Q: What surface does this nanobody cover on its target, a DUF402 domain-containing protein from Coprobacillaceae? These are the starting sequences.

Target: MYDFRFDTKLMQSFVGLQITSYKCTDTITEMVDIQIGDNVYCLINEYEELDYFLLENENTVYRISDSYRNGPDNTQITVNVNQIISKVILLNEHIVLEKNDRISYDVWDTKAIIFSLNDYELCFIKEDCWFSEKIEILKGKDLLNHIFDEQGILDDFIDMKDGMAELNNEIVVFI

Starting nanobody: DVQLVESGGGLVQPGGSLRLSCAASESKLMLRTLAWYRQGPGEQRELVAVINSKGRTYYADSVKGRFTISRDNAKNMVYLLMSNLRPEDTAVYYCNRISKRPWGQGTQVTVSS

In silico complex, binder last:
């Protein structure tokens, strides 16, 4: 079992800090740099090859790091926010695939992070399930209800003769 | 509004080939992971092939080695080249963003003698 969920101590530390700005190329982007408090955090959704039996190992892992993962990207724009984080919400996913009576995939990851701000929520979410190297940026209210879609994901699991797929969501709130 | 429109279906003999087309109404759709699905008579819809914005692909086991998904970002097009077609490939084929609804009208493929 792999566990790529965002660090809970880090998430708790964001509450009460200001998001000053973030940098992206578009609302669908490969990378986001977010200035939170005195630090810059990089959100990236990148291809990762996992060591599993009977491997269909095409997984993207959503990561957050205070270490810069650069290439310069001259097409990035800066979006100013200048608001205090009142709440952080993680949407985590656990996907288990079985094939030929063996687990072929067993991964926990973070699908989305939502920052509650004064006037709106700001969400950074994997563009799709585990196959995209993109992040989508959403602004609005009540975003958790709009991004939560179990049925579409379950319908898309690979046809696995004699196989099984399970998906479980976990919502974690930091106030 | 944003649309993905399928075309290129038809009647073909077993062993034949056919290329399906999917036209995106906006270039921003080409930033998405796009997929072909199919639904045969009396069957549930199934995922056939996937292509992400960087050109990585995935295929259902039933079509591996026979079908090829591709994209042309300059033309806002996604294609499904189907080769060595079998009667069990008979279905309505749909193009959409992966895991998204609703699906469009689709394009009928019939593989028959």
């Amino acid at each position: 079992m792999y566990d790529f969920r965002f660090d809970t101590k880090l998430m708790q530390s964001f509450v009460g800090l200001q998001i000053t700005s973030y940098k992206c190329t578009d609302t669908i982007t490969e990378m986001v740099d977010i200035q939170i408090g005195d630090n810059v955090y990089c959100l990236i959704n990148e291809y990762e090859e996992l060591d599993y039996f009977l491997l269909e190992n095409e997984n993207t892992v959503y990561r957050i790091s205070d270490s810069y993962r650069n290439g310069p990207d001259n097409t990035q724009i800066t979006v100013n926010v200048n608001q205090i984080i009142s709440k952080v919400i993680l949407l985590n996913e656990h996907i288990v695939l079985e094939k030929n009576d063996r687990i072929s995939y067993d991964v926990w990851d973070t699908k989305a992070i939502i920052f509650s701000l004064n006037d709106y929520e700001l969400c950074f979410i994997k563009e799709d399930c585990w196959f995209s190297e993109k992040i989508e940026i959403l602004k609005g209210k009540d975003l958790l209800n709009h991004i939560f879609d179990e049925q579409g994901i379950l319908d898309d699991f690979i046809d696995m003769k004699d196989g099984m797929a399970e998906l479980n969501n976990e919502i974690v709130v930091f106030i | 509004d944003v649309q993905l429109v399928e075309s290129g279906g038809g009647l073909v003999q077993p062993g034949g080939s056919l290329r399906l087309s999917c036209a995106a109404s906006e270039s921003k759709l080409m930033l998405r992971t796009l997929a072909w699905y199919r639904q045969g008579p009396g069957e549930q819809r199934e995922l056939v092939a996937v292509i992400n914005s960087k050109g990585r692909t995935y295929y259902a086991d039933s079509v591996k080695g026979r079908f090829t998904i591709s994209r042309d970002n300059a033309k806002n097009m996604v294609y499904l080249l189907m080769s060595n077609l079998r009667p069990e490939d008979t279905a309505v084929y749909y193009c959409n963003r992966i895991s998204k609804r609703p699906w469009g009208q689709g394009t009928q493929v019939t593989v028959s003698s």

A: It covers a largely acidic patch of loops, strands and helix, with the target's Ile28 and Phe131 offering hydrophobic footholds. Numbering runs sequentially along each chain, not by an antibody scheme. All structures and outcomes here are computed, and none has been confirmed by experiment. Each variant is compared with the parent, the best design so far.

Q: The binder's Leu31, in CDR1, rests against the target's Ile28. What does L31F do?

A: It is predicted to be harmful, and the model cannot place the variant reliably. The ring may be too bulky for this spot.

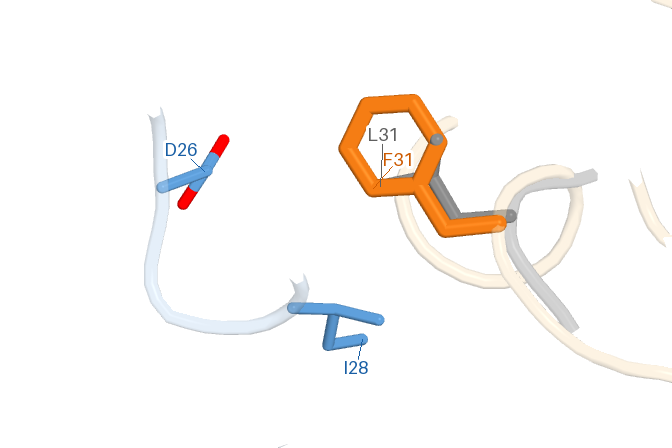
L31F near the target's Asp26 and Ile28, with the old side chain gray, the new one orange and target residues blue. Throughout, dashed lines are the polar contacts of just the one model drawn; the text goes by what most predictions agree on, which may be fewer bonds.

Q: In CDR2, Lys54 forms a salt bridge with the target's Glu30, and Tyr58 lies against its Phe131. What about K54R with Y58R?

A: The pair is expected to help, and becomes the parent. Arg54 bridges to both Glu30 and Glu133 of the target. Arg58 keeps the Phe131 contact, meets the target's Glu56 and hydrogen-bonds to its Glu58 backbone. Arginine's broad, charged tip probably suits this acidic area, though neither swap can be credited alone.

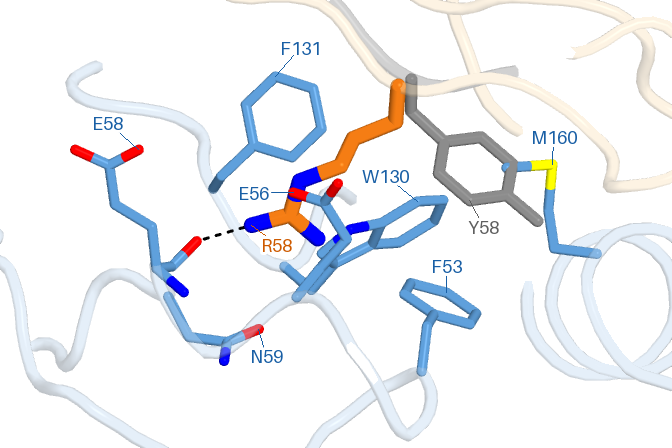
Y58R among the target's Glu56, Glu58, Trp130 and Phe131.

Q: The binder's Asn52 touches the target's Phe131 and hydrogen-bonds to its backbone and to Tyr47, while Arg54 holds the two glutamates. How do N52H and R54F fare?

A: They are expected to hurt badly, and no dependable binding mode emerges. Phenylalanine cannot form salt bridges, and histidine may not reproduce asparagine's hydrogen bonds.

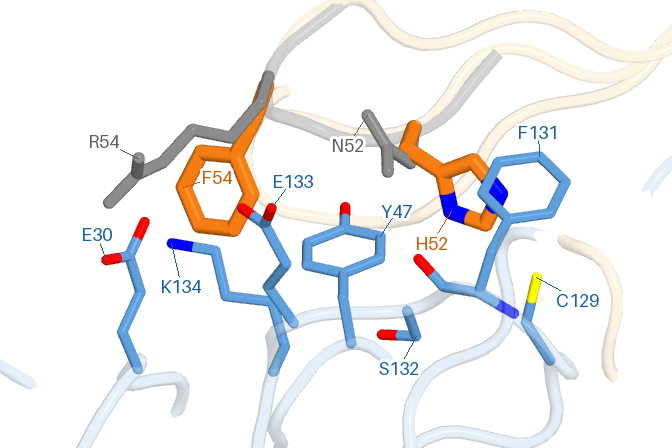
R54F and N52H overlaid on the parent's pose, near the target's Glu30, Tyr47, Phe131 and Glu133.

Q: Also in CDR2, Val50 sits against the target's Phe131, and Ser53 grazes its Glu133 and Lys134. What of V50Y with S53N?

A: This variant is predicted to be very harmful, with its placement left uncertain. Both side chains grow, so crowding is plausible, particularly from tyrosine beside Phe131.

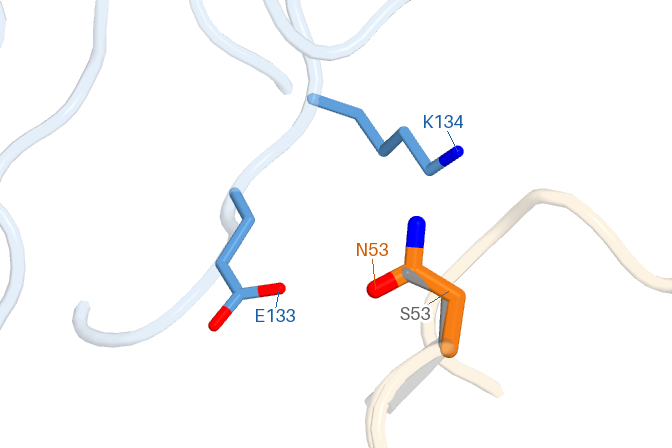
S53N overlaid on the parent's pose, beside the target's Glu133 and Lys134.

Q: CDR1's Arg32 touches the target's Ile28 and pairs with its Glu127 and Glu136. Suppose R32K comes with R54K and R58Y, reverting the arginines that face the target's Glu30, Glu133, Glu56 and Phe131?

A: That is expected to hurt, and the complex is not modelled with confidence. Undoing the earlier gain could be explanation enough, so little can be said about Lys32.

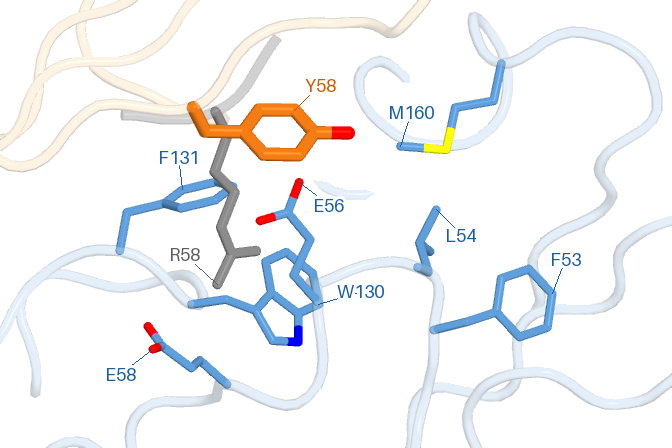
R58Y near the target's Glu56, Glu58, Trp130 and Phe131.

Q: Take R54L, T57A and S99G. Arg54 bridges the target's Glu30 and Glu133, Thr57 brushes its Phe131, and CDR3's Ser99 hydrogen-bonds to its Asp156. What happens?

A: The trio is predicted to be severely harmful and yields no trustworthy pose. Losing both a positive charge and the serine hydroxyl probably weakens two separate anchors.

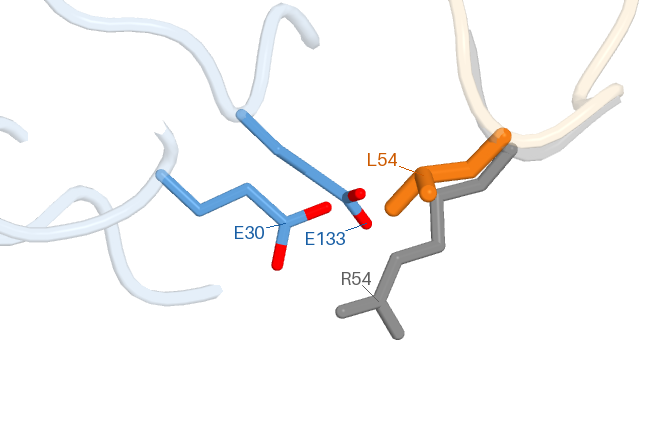
R54L overlaid on the parent's pose, facing the target's Glu30 and Glu133.

Q: What if L31W puts tryptophan where the binder's leucine meets the target's Ile28?

A: It is expected to hurt greatly, and the model finds no convincing fit. With phenylalanine also disfavored, this position appears to lack room for large rings.

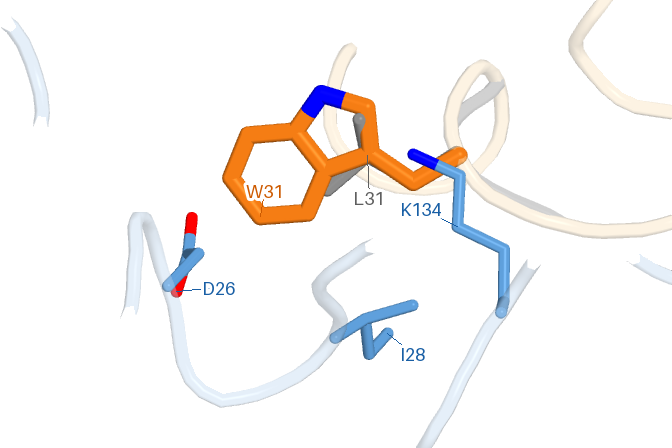
L31W overlaid on the parent's pose, near the target's Asp26, Ile28 and Lys134.

Q: CDR1's Thr33 hydrogen-bonds to the target's Glu127 through backbone and side chain, and touches its Cys129. How does T33S do?

A: The swap is predicted to be helpful and is carried forward. Ser33 keeps all those contacts. Elsewhere, the binder's Ser99 gains contact with the target's Asp128, while Arg32 loses its bridge to Glu127. Dropping a methyl group may ease a tight fit, though the contacts don't settle it.

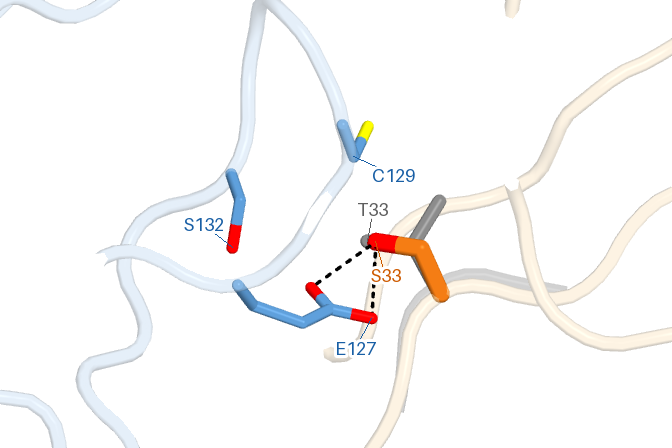
T33S beside the target's Glu127, Cys129 and Ser132.

Q: CDR2's Arg56 lies against the target's Tyr47 and Phe131, hydrogen-bonding to the tyrosine. CDR3's Ile98 contacts the target's Asp128, Cys129 and Asp156. What about R56M with I98Y?

A: Together they are expected to hurt. Met56 keeps the packing but not the hydrogen bond. Tyr98 adds the target's Trp130, while the binder's Ser99 loses Asp128. Removing a charged hydrogen-bond donor may be the cost, but the tyrosine could contribute.

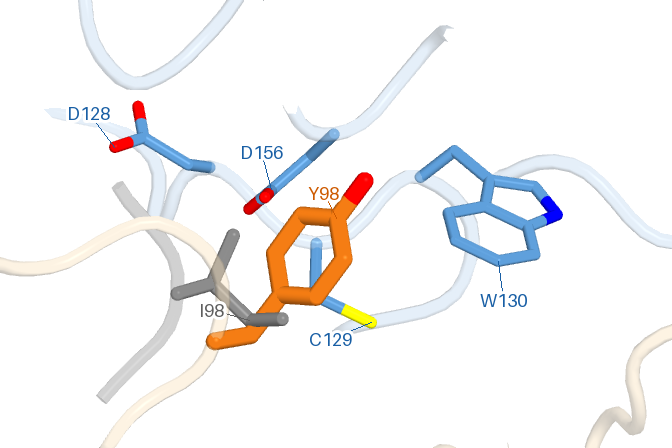
I98Y among the target's Asp128, Cys129, Trp130 and Asp156.

Q: And I98F alone, replacing the isoleucine against those same three target residues?

A: It is predicted to be harmless but no improvement, so the parent stays. Phe98 also reaches the target's Trp130, and the binder's Glu43 gains a salt bridge to the target's Lys161. A ring apparently fits here, yet the added contacts bring no clear benefit.

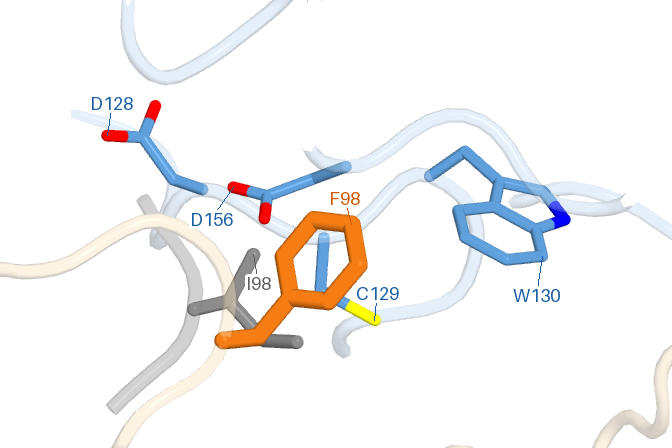
I98F among the target's Asp128, Cys129, Trp130 and Asp156.

Q: The binder's Leu31 and Arg32 both touch the target's Ile28, and Arg32 pairs with its Glu136. What follows from L31P and R32G?

A: A large harmful effect is predicted. Both new residues only skim Ile28, and the Glu136 bridge disappears. The binder's Arg58 gains a bridge to the target's Glu58, but its Asp61 loses the target's Lys99 and Asp159. CDR1 probably gives up too much contact, and may change shape.

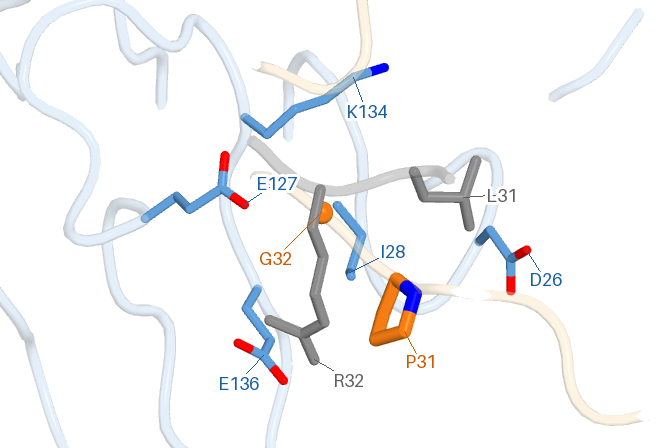
R32G and L31P near the target's Ile28, Glu127 and Glu136.

Q: How about S33N, Y59F and I98T? Ser33 bonds to the target's Glu127, CDR2's Tyr59 grazes its Ile158, and Ile98 meets its Asp128, Cys129 and Asp156.

A: They are expected to hurt considerably. The binder shifts, Asn33 loses the Glu127 hydrogen bonds, and all three new residues make only glancing contact. The binder's Asn52 also loses its bond to the target's Phe131 backbone. Asparagine may be too large at 33, or threonine too small at 98.

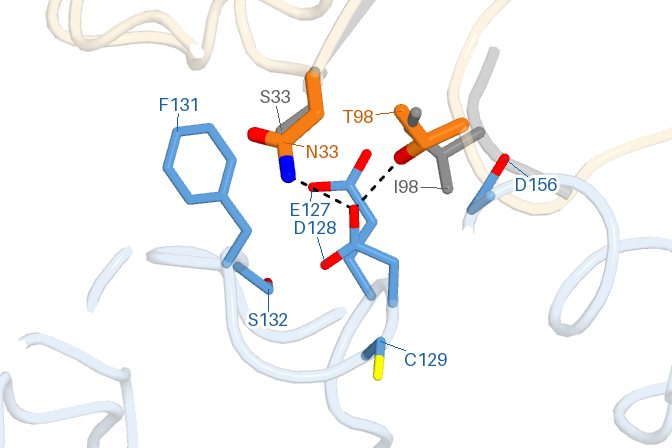
S33N and I98T near the target's Glu127, Asp128, Cys129 and Asp156.

Q: The binder's Asn52 nestles against the target's Phe131 and bonds to its backbone. What does N52R do?

A: It is predicted to be strongly harmful, leaving no reliable pose. Even on an acidic surface, a long cation probably cannot replace a short amide fitted to the backbone.

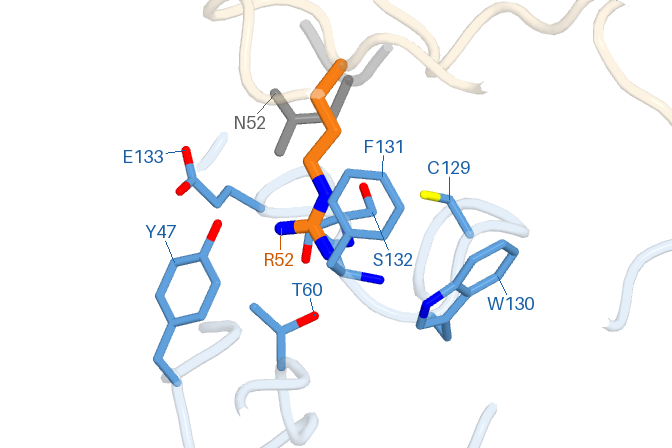
N52R overlaid on the parent's pose, near the target's Tyr47, Phe131 and Glu133.

Q: Consider L31N, R32Y and Y59F. Leu31 and Arg32 contact the target's Ile28, Arg32 bridges to its Glu136, and Tyr59 brushes its Ile158. What is the result?

A: The combination is expected to help, and becomes the parent. Asn31 still touches Ile28, and Phe59 remains peripheral. Tyr32 lies against the target's Ile28, Glu127 and Glu136, hydrogen-bonding to Glu136. A ring with a hydroxyl plausibly suits this mixed surface, although no variant isolates it.

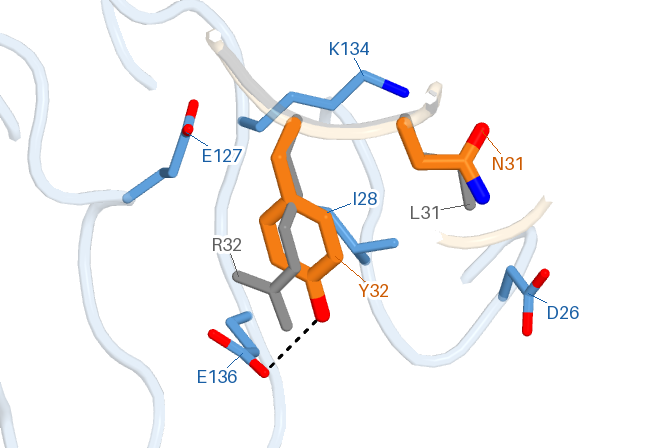
R32Y and L31N near the target's Ile28, Glu127 and Glu136.

Q: Now the binder's Tyr32 holds those contacts, Ser33 bonds to the target's Glu127, and CDR3's Arg97 pairs with its Glu136. What of Y32A, S33N and R97N?

A: These are predicted to be highly harmful, and the binder's position becomes uncertain. They strip away two partners of Glu136 and alter a partner of Glu127, probably undermining that whole acidic site.

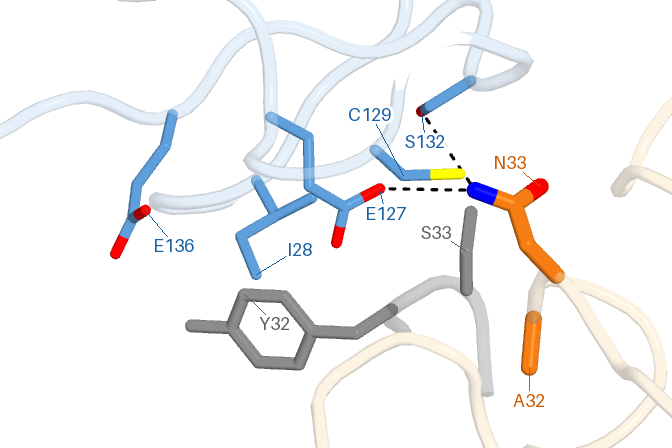
S33N and Y32A near the target's Ile28, Glu127, Cys129 and Glu136.

Q: What about N31L, R58K and I98P? Asn31 touches the target's Ile28. Arg58 engages its Glu56, Glu58, Trp130 and Phe131, and Ile98 its Asp128, Cys129 and Asp156.

A: The set is expected to hurt sharply. Leu31 adds contact with the target's Asp26, but Lys58 keeps only the aromatic neighbors and Pro98 makes little contact. The binder's Arg56 also loses a bridge to the target's Glu133. Lysine may not match arginine's polar network, and proline may distort CDR3.

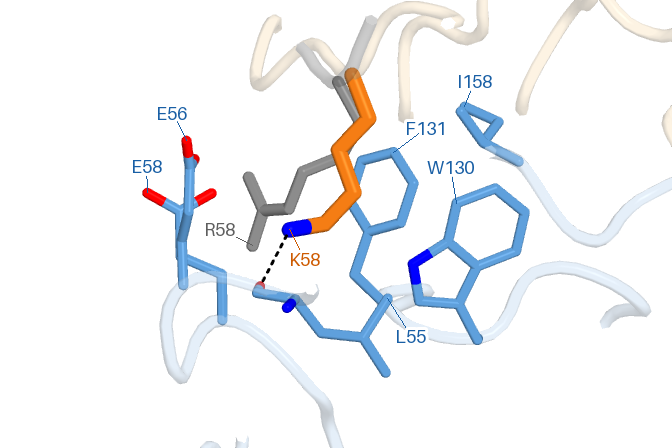
R58K near the target's Glu56, Glu58, Trp130 and Phe131.

Q: CDR3's Arg101 pairs with the target's Asp149 and touches its Gln151. How does R101K fare?

A: The swap is predicted to be harmless, without a gain, and is not kept. Lys101 makes no lasting contact, and the binder's Ser99 loses its backbone bond to the target's Asp156. Those interactions may matter little, since their loss goes essentially unpenalized.

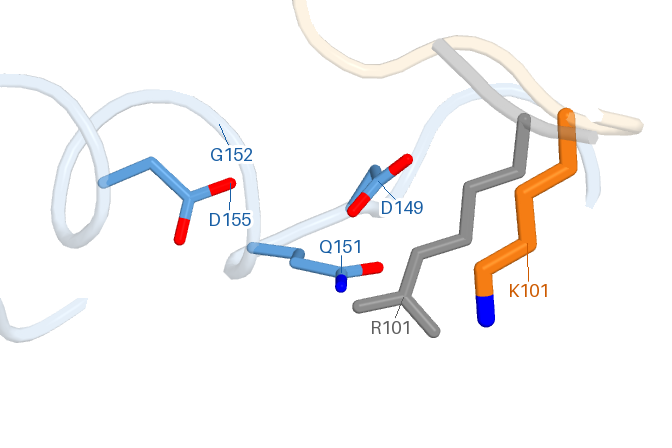
R101K near the target's Asp149, Gln151 and Asp155.

Q: And N31S, S33Y and I98L? Asn31 meets the target's Ile28, Ser33 its Glu127 and Cys129, and Ile98 its Asp128, Cys129 and Asp156.

A: They are expected to hurt a great deal, and no credible arrangement is found. Tyr33 is a likely suspect, since serine outdoes even threonine there, but the other swaps may share the blame.

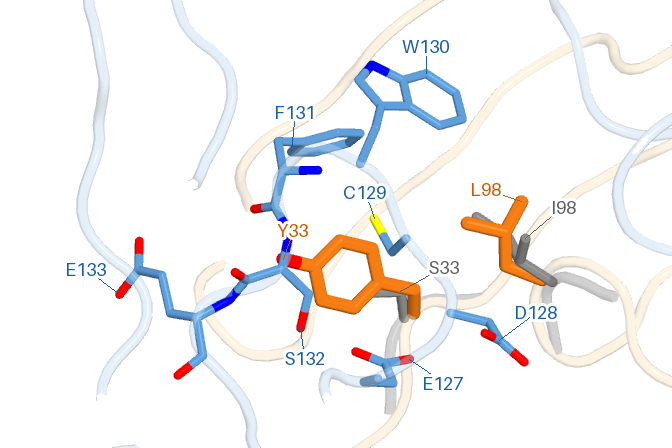
S33Y and I98L overlaid on the parent's pose, near the target's Glu127, Asp128, Cys129 and Phe131.

Q: Which design comes out best overall?

A: The one carrying L31N, R32Y, T33S, K54R, Y58R and Y59F. Its predicted interface is confident and far better than the starting one.

Final nanobody: DVQLVESGGGLVQPGGSLRLSCAASESKLMNYSLAWYRQGPGEQRELVAVINSRGRTRFADSVKGRFTISRDNAKNMVYLLMSNLRPEDTAVYYCNRISKRPWGQGTQVTVSS

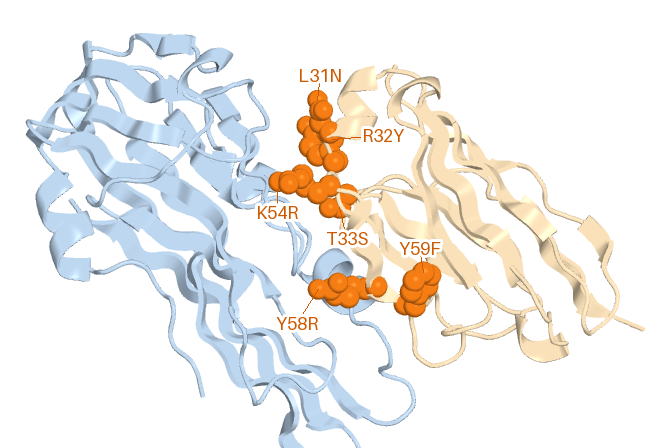
The final complex, with the target pale blue, the binder pale orange and side chains that differ from the start as orange spheres.

Q: What does this target want from a binder?

A: The predictions favor arginines at binder positions 54, 56 and 58, facing the target's Glu30, Glu133 and Glu56. They favor compact Val50 and Asn52 against the target's Phe131, with the asparagine bonding to its backbone. In CDR1, the preferred set is a modest side chain at 31, tyrosine at 32 for the target's Ile28 and Glu136, and a small hydroxyl at 33 for its Glu127.

The best design also retains Arg97 for the target's Glu136, and Tyr37 and Ser99 for its Asp156. Binder position 98 accepts isoleucine or phenylalanine, and 101 arginine or lysine.

The predictions argue most directly against large rings at 31 and arginine at 52. Bulk at 33 or 50, hydrophobic residues at 54, and proline at 31 or 98 also look unfavorable, though that evidence comes only from combined swaps.